# Antibody recognition of an acetyltransferase surface with an aromatic patch and a basic rim

## The site and the starting interface

The target was a GNAT family acetyltransferase sequence from Eubacteriales, possibly one domain of a larger protein. The binder was an antibody Fv, a paired VH and VL. No binding was measured for anything described here: the structures, and every effect on affinity, are computed predictions.

Target sequence: MLERMQLFPLNFYKKAKFNGSMGKMNYRLAKEEKKTDEENSETILVGSIWEGPFIYDKIPQEKITKREFPFAEEGICQAMDWFNEEGEKMNREV

Starting binder sequence: VH: QVHLEESGGGLVKPGGSLRLSCVASGFTFDYYDMSWIRQAPGKGLEWLSYINNEGDSISNADSMKGRFTISRDNARSSLYLQVHSLRVEDTAVYYCARLNQLNPQNFGILDHWGQGTLVTVSS VL: QSALTQPPSASGTPGQRVTISCSGSSSNFGRSGVHWYQQLPGTAPKLLIYSNNKRPSGVPDRFSGSRSGTSASLAISGLRSEDEADYYCAAVDLDEVIGVFGTGTKVTVL

Predicted complex (target, then binder):
Amino acid sequence: MLERMQLFPLNFYKKAKFNGSMGKMNYRLAKEEKKTDEENSETILVGSIWEGPFIYDKIPQEKITKREFPFAEEGICQAMDWFNEEGEKMNREV
Amino acid sequence: QVHLEESGGGLVKPGGSLRLSCVASGFTFDYYDMSWIRQAPGKGLEWLSYINNEGDSISNADSMKGRFTISRDNARSSLYLQVHSLRVEDTAVYYCARLNQLNPQNFGILDHWGQGTLVTVSS
Amino acid sequence: QSALTQPPSASGTPGQRVTISCSGSSSNFGRSGVHWYQQLPGTAPKLLIYSNNKRPSGVPDRFSGSRSGTSASLAISGLRSEDEADYYCAAVDLDEVIGVFGTGTKVTVL
Repeated sequence: MLERMQLFPLNFYKKAKFNGSMGKMNYRLAKEEKKTDEENSETILVGSIWEGPFIYDKIPQEKITKREFPFAEEGICQAMDWFNEEGEKMNREV
Repeated sequence: QVHLEESGGGLVKPGGSLRLSCVASGFTFDYYDMSWIRQAPGKGLEWLSYINNEGDSISNADSMKGRFTISRDNARSSLYLQVHSLRVEDTAVYYCARLNQLNPQNFGILDHWGQGTLVTVSS
Repeated sequence: QSALTQPPSASGTPGQRVTISCSGSSSNFGRSGVHWYQQLPGTAPKLLIYSNNKRPSGVPDRFSGSRSGTSASLAISGLRSEDEADYYCAAVDLDEVIGVFGTGTKVTVL
């Protein structure tokens, strides 16, 4: 199970990305800019999860499950909870 | 076994440029974050830059912004440091090093180092 | 980023215990822990201690590390002539995503 200290401070995600793992599950948490209309965008956190030995750039996109979170401390906590829920499900498959 | 080999150092005049290379073997290169570190003669270690495993996240020490550019080519298992506008104080051995990529508690562990490549900046 | 502070030197006789301090600020000492590197004369540094107190395979148990707040310590017990080297602590500022080394300590075996 991930704890909050096993994810990075919000300021880390302003300039960096991190891929980690929890058993069989790989995860990525990264900042993205999401267009809200032609002139505006919103900064969000995107969590990504996938199984297997391949890194994010090498795995077919259809095998990656993604979810959006607010770019804030609460978004990191929501991503952590999601990673833990999905990681537990994936790791129960023997 | 894990091996990192730097190259591209040499003698260069102030204002010059070099491209340093680090070739990796013995591990799956694109699973690991990488860094460059330098050491001036008789001085301590200085952490210069960081690049994540996929090459889409880069951080540089403030003293290097605008002059040095880190990059990687995962297909060739290679890490690069492009150095510009070199000064005498940039004279150092330049090391590449592999970061252990487990979690934030283990972040920043330089678990394998190359032998270094010497850059000498002199008139 | 300020370097972590270490004494410039430490010394002992064979068999004695030598300790090396490493001091940082709360901004230098992030969540990543404190790591230690040994640099033998004329060689590249190598990892000696990671995550405050853990030893990689192949590092003798006479090397040990500890951390309290913004201070860390490396201890070498049973000092041997081959321990004569430079020792560096390191930490990462997780907000700025950059590492910082200590100023280095030269250990001399008398």

Binder residues carry the prefix H: (heavy chain) or L: (light chain), target residues carry none, and numbering is sequential along each chain.

The site posed a mixed chemical problem. F8, F12 and F18 formed an aromatic patch, with P9 and I55 adding further nonpolar surface. Around it lay the basic residues R4, K15, K17, R28 and K58, with the acidic D57 among them. A binder therefore had to bury greasy surface while matching charge at the edges. In the starting model, H:F107 covered the phenylalanines, H:E54 and H:D56 paired with basic residues, H:Y31 reached the 53–55 loop, and L:E96 paired with K15. L:R31, by contrast, sat close to R4, which has the same charge.

Each mutant below was built on the parent, meaning the best design so far.

## The aromatic patch and the heavy-chain loops

The first mutant combined the substitutions H:Y31F, H:Y50K and H:F107W. Next to the parent, it was predicted to bind the target worse. In the parent, H:Y31 hydrogen-bonded to the backbone of P53 and packed on I55, H:F107 packed on F8, F12 and F18, and H:Y50 had no steady contact. None of the three new side chains was placed with confidence. Phenylalanine at H:31 cannot replace the lost hydroxyl, which may have contributed, but the three effects cannot be separated. The parent was kept.

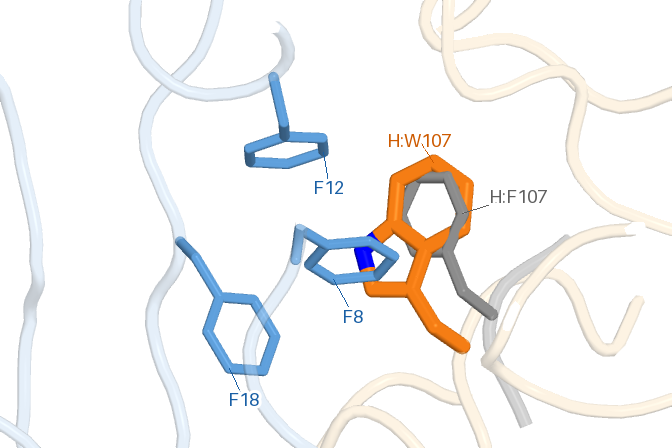
Close-up of H:F107W (old side chain gray, new one orange, target residues blue) with F8, F12 and F18. These views use one predicted model apiece and draw its polar contacts as dashes; the description keeps to bonds found in a majority of the models.

The next mutant carried H:N52D and H:F107Y, and its affinity was estimated to be close to that of the parent. H:N52 had only grazed K17, whereas H:D52 formed a salt bridge with it. H:Y107 still packed on F8 and F12 but no longer on F18. Elsewhere, H:D56 lost its salt bridge with R28 and H:E54 its hydrogen bond to N19. The new charge pairing was probably offset by these losses. The parent was kept.

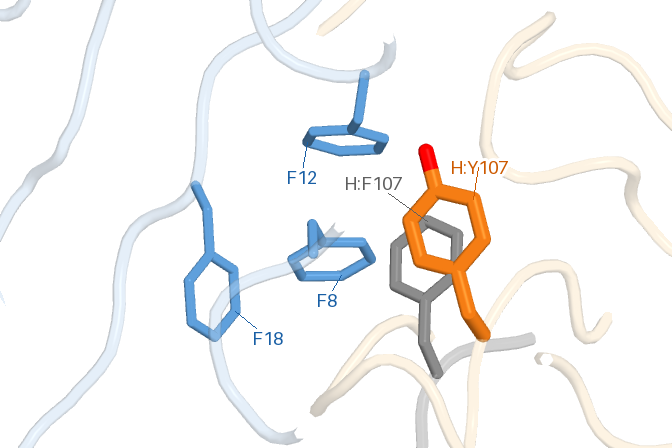
Close-up of H:F107Y with target residues F8, F12 and F18.

## Light-chain position 31 and heavy-chain position 54

With H:I109A and L:R31Y, binding was predicted to come out far stronger than for the parent. H:109 had no steady contact before or after. L:R31 had hydrogen-bonded to the backbone of L7 while crowding R4; L:Y31 packed on P9 instead. Relief of like-charge repulsion is a plausible reason, although the pair was never split. H:E54 also lost its salt bridge with R28, so the gain did not depend on keeping every polar contact. Both substitutions were carried forward.

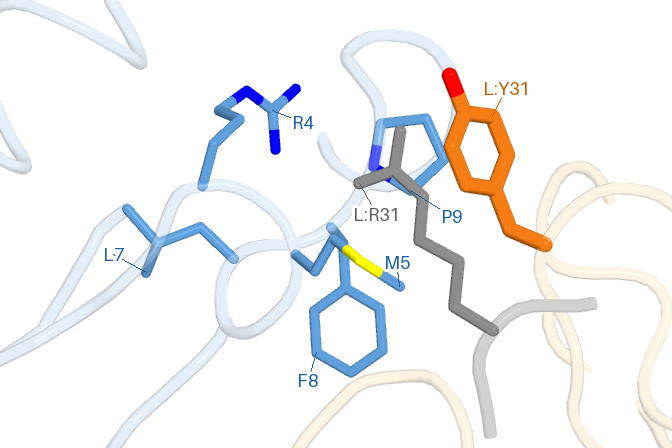
Close-up of L:R31Y with target residues R4, M5, L7, F8 and P9.

Variant H:E54R, H:P104G: a large loss in predicted affinity. In the new parent, H:E54 packed on I55 and Y56 and hydrogen-bonded to the backbone of Y56 and D57, despite lying near the like-charged D57. H:P104 packed on Q6 and F8. Neither replacement was confidently placed, so its contacts cannot be read. Arginine reverses the charge near the basic R28, and glycine has no side chain with which to pack; either could have contributed. The parent stood.

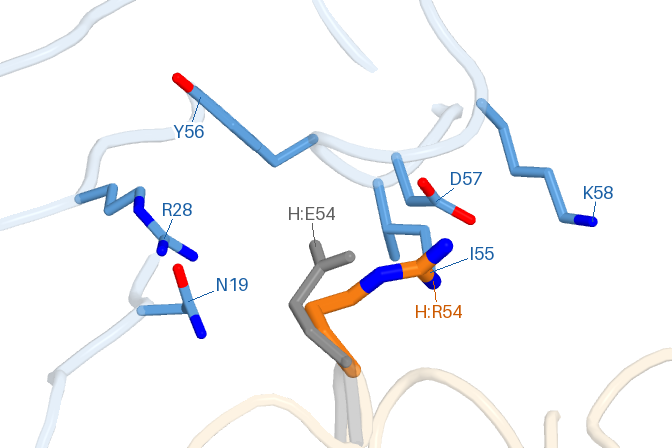
Close-up of H:E54R, with the variant laid onto the earlier design's pose, and target residues N19, R28, I55, Y56, D57 and K58.

The mutant with H:E54D and L:Y31F was expected to be less able to bind the target than the parent. H:D54 kept the negative charge and gained a salt bridge with R28 and a hydrogen bond to N19, but it gave up the packing on I55 and Y56 and the hydrogen bonds to the backbone of Y56 and D57. L:F31 packed more widely, on M5, L7, F8 and P9. The shorter acid's lost reach may explain the result, though the light-chain change cannot be excluded. The parent was retained.

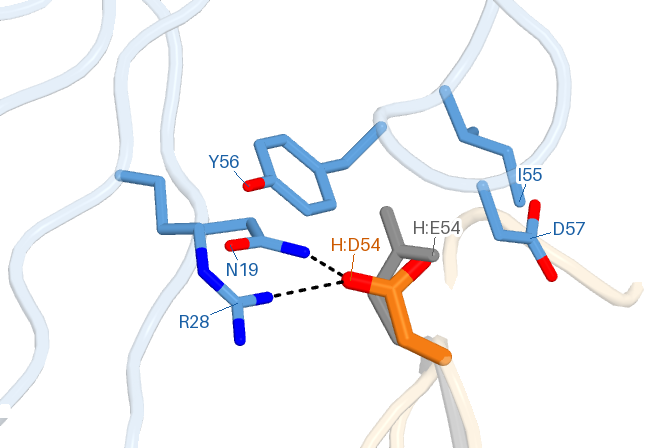
Close-up of H:E54D with target residues N19, R28, I55, Y56 and D57.

The entry for H:E54R with L:Y31S listed a strongly unfavorable predicted effect on binding. Neither new side chain had a confident position. In the parent, H:E54 made the contacts described above and L:Y31 packed on P9. Serine is too small to replace a tyrosine ring, and arginine again reversed the charge at H:54, so both changes are reasonable suspects. The parent was unchanged.

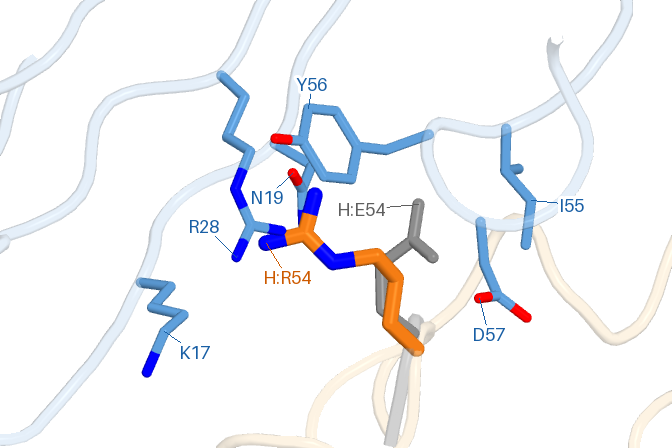
Close-up of H:E54R, with the variant laid onto the earlier design's pose, and target residues K17, N19, R28, I55, Y56 and D57.

## The CDR-H3 tip and its light-chain neighbor

A mutant with H:L99G and H:Q105W was predicted to bind the target better than the parent. H:99 made no steady contact in either model. H:Q105 had packed on M5, while H:W105 packed on E3 and Q6. H:L102 also moved into use, packing on N19 and G20 and forming a backbone-to-backbone hydrogen bond with S21. The larger aromatic surface of tryptophan may have helped, but the contribution of H:L99G is unknown. Both substitutions entered the parent.

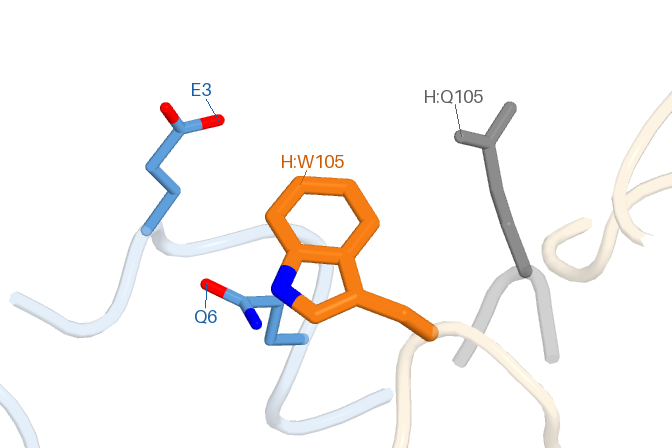
Close-up of H:Q105W, with the old binder laid onto the new pose, and target residues E3 and Q6.

With H:P104F, H:W105E and L:Y31K, binding was predicted to come out far weaker than for the parent. H:F104 packed on M5, Q6 and F8, where H:P104 had packed on Q6 and F18. H:E105 lost the tryptophan's contacts with E3 and Q6, and L:K31 merely grazed P9 where L:Y31 had packed on M5, F8 and P9. The likeliest reason is the loss of two aromatic contacts, which the added phenylalanine did not make good. The parent stayed in place.

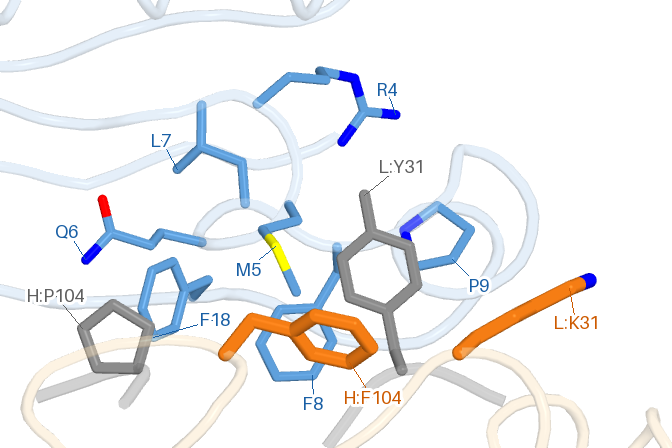
Close-up of H:P104F and L:Y31K with target residues R4, M5, Q6, L7, F8, P9 and F18.

Variant H:N103G, L:Y31K: a large loss in predicted affinity. Position H:103 made only slight contact with F18 before and after. L:K31 had no steady contact, in place of the tyrosine's packing on M5, F8 and P9, and H:L102 lost its backbone hydrogen bond with S21. Lysine puts a positive charge near R4, a plausible cause, although glycine may also have disturbed the loop. The parent was kept.

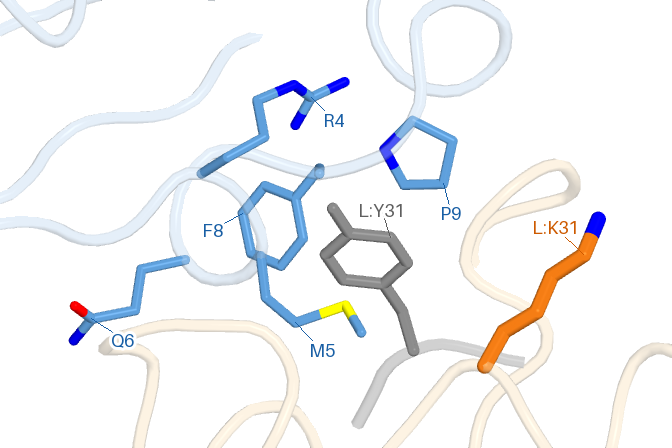
Close-up of L:Y31K with target residues R4, M5, Q6, F8 and P9.

## The basic segment and the strand edge

The mutant with H:S57V and H:L102K had an estimated affinity lower than that of the parent. H:S57 had hydrogen-bonded to the backbone of K17 and packed on its side chain; H:V57 packed on A16 and K17 but could not form that hydrogen bond. H:K102 only brushed F18, whereas H:L102 had packed on N19, G20 and S21 and hydrogen-bonded with S21 through its backbone. New salt bridges from H:E54 to R28 and from H:D56 to K17 evidently did not compensate. The parent was retained.

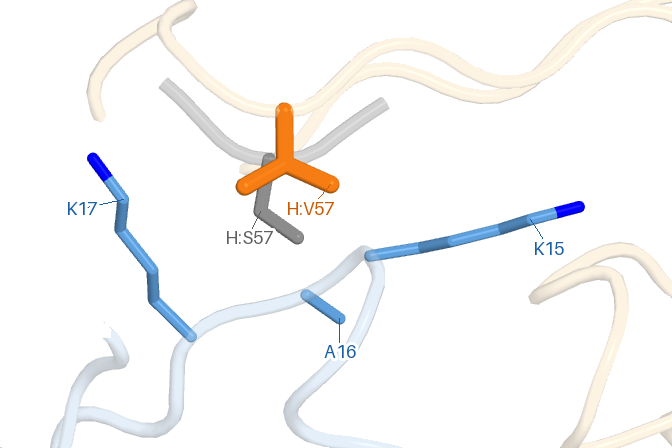
Close-up of H:S57V with target residues K15, A16 and K17.

The mutant with H:S57V and H:L102G was thought to be less able to bind the target than the parent. H:V57 packed on K15, A16 and K17, again without the hydrogen bond to K17. H:G102 made only slight contact with F8 and F18, having no side chain to cover the strand edge. The same two salt bridges appeared as in the previous mutant. Because H:S57V was present both times, neither position can be judged alone. The parent did not change.

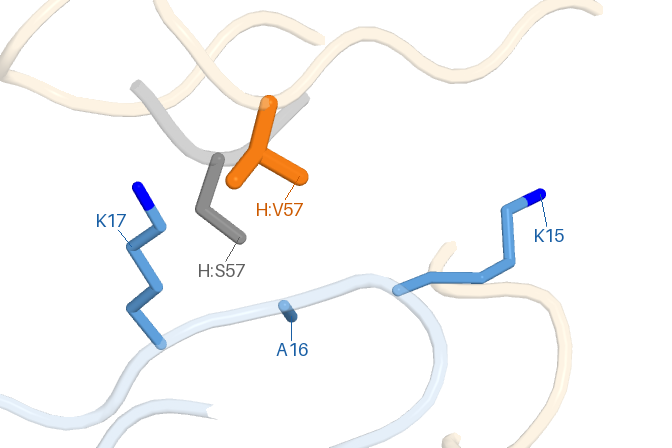
Close-up of H:S57V, in the mutant also carrying H:L102G, with target residues K15, A16 and K17.

## The 53–55 loop and light-chain position 94

The entry for H:Y31H with L:L94S listed an unfavorable predicted effect on binding. H:Y31 had hydrogen-bonded to N26 and to the backbone of P53 while packing on P53 and I55. H:H31 kept the backbone hydrogen bond and the I55 contact but lost the rest. L:S94 still touched P9, as L:L94 had, but offered a smaller and more polar surface. Reduced nonpolar contact is a likely reason. The parent was kept.

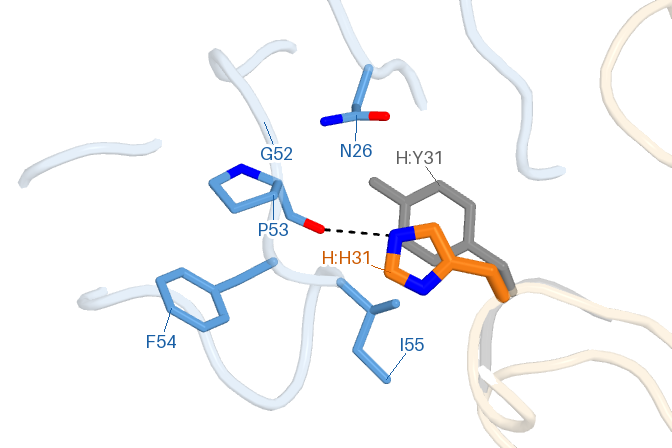
Close-up of H:Y31H with target residues N26, G52, P53, F54 and I55.

Next to the parent, the mutant with H:Q101D, L:G30D and L:L94F was predicted to bind the target better. L:F94 packed on F8, P9 and F12, whereas L:L94 had reached only P9. H:101 had no steady contact before or after, and L:D30 only grazed M5. The clearest contact change was thus an aromatic ring added to an aromatic patch, though the acidic substitutions could have mattered too. All three were carried forward.

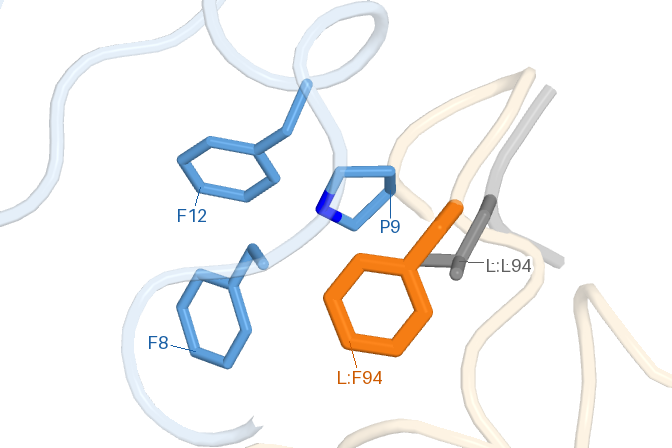
Close-up of L:L94F with target residues F8, P9 and F12.

## Around the rim and back to the aromatic patch

With H:D30L, H:N100S and H:P104W, binding was predicted to come out far weaker than for the parent. H:D30 had packed on I55 and formed a salt bridge with K58; H:L30 kept only the packing. H:S100 lost slight contacts with F18 and N19. H:W104 packed on M5, Q6 and F8, but H:W105 lost its contact with Q6, and H:L102 its backbone hydrogen bond with S21. The lost charge pairing probably contributed, as may the bulk at H:104. The parent stood.

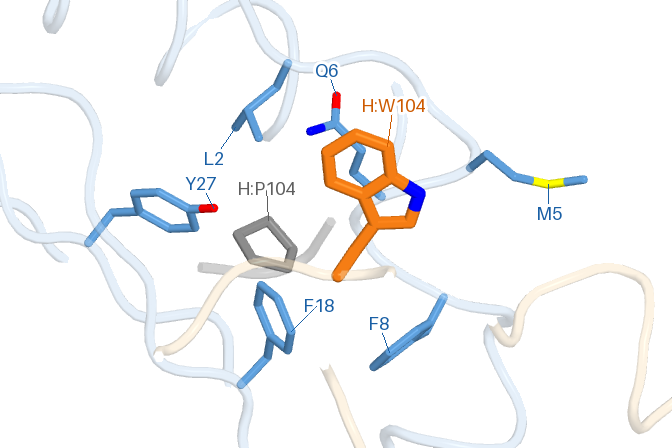
Close-up of H:P104W with target residues L2, M5, Q6, F8, F18 and Y27.

Variant H:L102Y, L:D95T: a loss in predicted affinity. H:Y102 packed on the same residues as H:L102, N19, G20 and S21, and kept a backbone hydrogen bond with S21. L:D95 had hydrogen-bonded to N11 through its side chain; L:T95 did so through its backbone. H:E54 regained its salt bridge with R28 but lost its packing on I55. These contacts do not clearly explain the loss. The parent was retained.

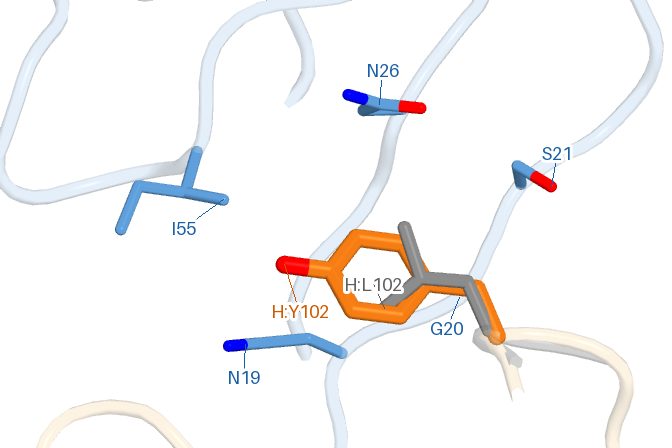
Close-up of H:L102Y with target residues N19, G20, S21, N26 and I55.

The mutant with H:N52F, L:D30H and L:D95S was estimated to have an affinity far lower than that of the parent. H:F52 packed on A16 and K17, where H:N52 had only grazed K17 and N19. L:H30 still only grazed M5, and L:S95 contacted N11 through its backbone instead of its side chain. H:E54 gained salt bridges with K17 and R28, but H:D30 and H:E54 both lost their packing on I55. The bulk of H:F52 may have disturbed the neighboring contacts. The parent was unchanged.

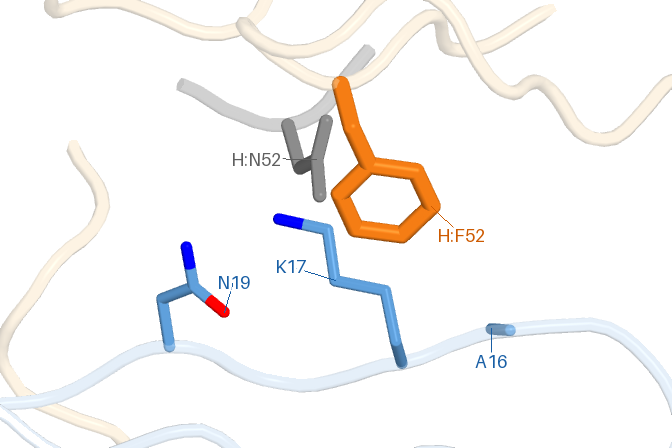
Close-up of H:N52F with target residues A16, K17 and N19.

The mutant with H:E54K and H:F107V was thought to be far less able to bind the target than the parent. The parent's H:E54 packed on I55 and Y56 and hydrogen-bonded to the backbone of Y56 and D57, while H:F107 packed on F8, F12 and F18. Neither replacement was confidently placed. Lysine reverses the charge, and valine is smaller than phenylalanine and lacks its ring, so both changes were chemically poor matches. The parent was kept.

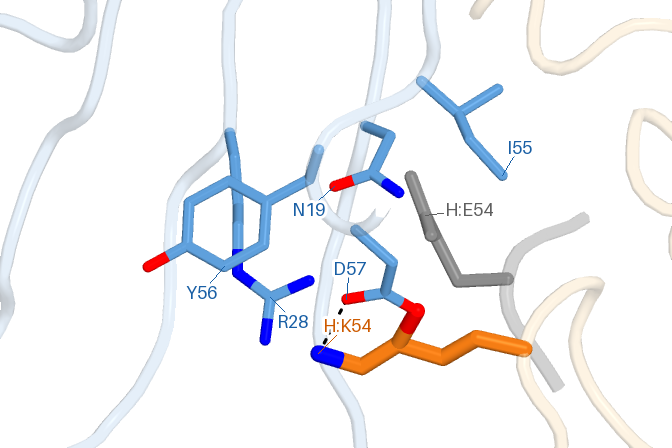
Close-up of H:E54K with target residues N19, R28, I55, Y56 and D57.

## The final design

The best design overall was the parent that emerged from the H:Q101D, L:G30D and L:L94F mutant. It also carried H:L99G, H:Q105W, H:I109A and L:R31Y, and its predicted binding was far better than that of the starting design.

Final binder sequence: VH: QVHLEESGGGLVKPGGSLRLSCVASGFTFDYYDMSWIRQAPGKGLEWLSYINNEGDSISNADSMKGRFTISRDNARSSLYLQVHSLRVEDTAVYYCARGNDLNPWNFGALDHWGQGTLVTVSS VL: QSALTQPPSASGTPGQRVTISCSGSSSNFDYSGVHWYQQLPGTAPKLLIYSNNKRPSGVPDRFSGSRSGTSASLAISGLRSEDEADYYCAAVDFDEVIGVFGTGTKVTVL

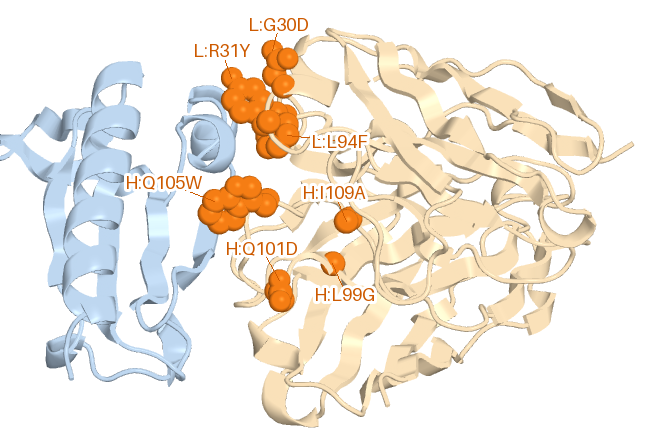
The whole final complex, with the target in pale blue, the binder in pale orange, and the side chains that differ from the start as orange spheres.

## What this target wants from a binder

The predictions favor an aromatic cover over F8, F12 and F18. H:F107 supplied its center: tyrosine there accompanied an unchanged prediction, whereas tryptophan and valine appeared in weaker mutants. L:F94 and L:Y31 extended the cover toward P9. At L:31, the starting arginine and the later lysine both placed positive charge near R4, and serine offered little surface; all three belonged to the weaker side of their comparisons. Phenylalanine there was tested only alongside H:E54D, so its own merit remains open.

At H:54 the predictions favor glutamate. Aspartate, arginine and lysine all came with losses, and aspartate did so despite gaining a salt bridge with R28. At the rim, acids at H:30, H:56 and L:96 suit K58, R28 and K15, although only H:30 was varied, and then in company. L:D95 is best kept for N11, with the same reservation.

The predictions also favor tyrosine at H:31, a small hydrogen-bonding serine at H:57, leucine at H:102 against the strand edge, and tryptophan at H:105. Compact proline at H:104 was preferable to glycine, phenylalanine or tryptophan in the combinations tried. The main things to avoid are positive charge facing the basic rim, loss of aromatic surface over the patch, and extra bulk at H:52 or H:104. New contacts alone were a poor guide: several mutants gained salt bridges or packing and were still predicted to bind less well. Since every mutant combined substitutions, these remain preferences for each position, not isolated effects.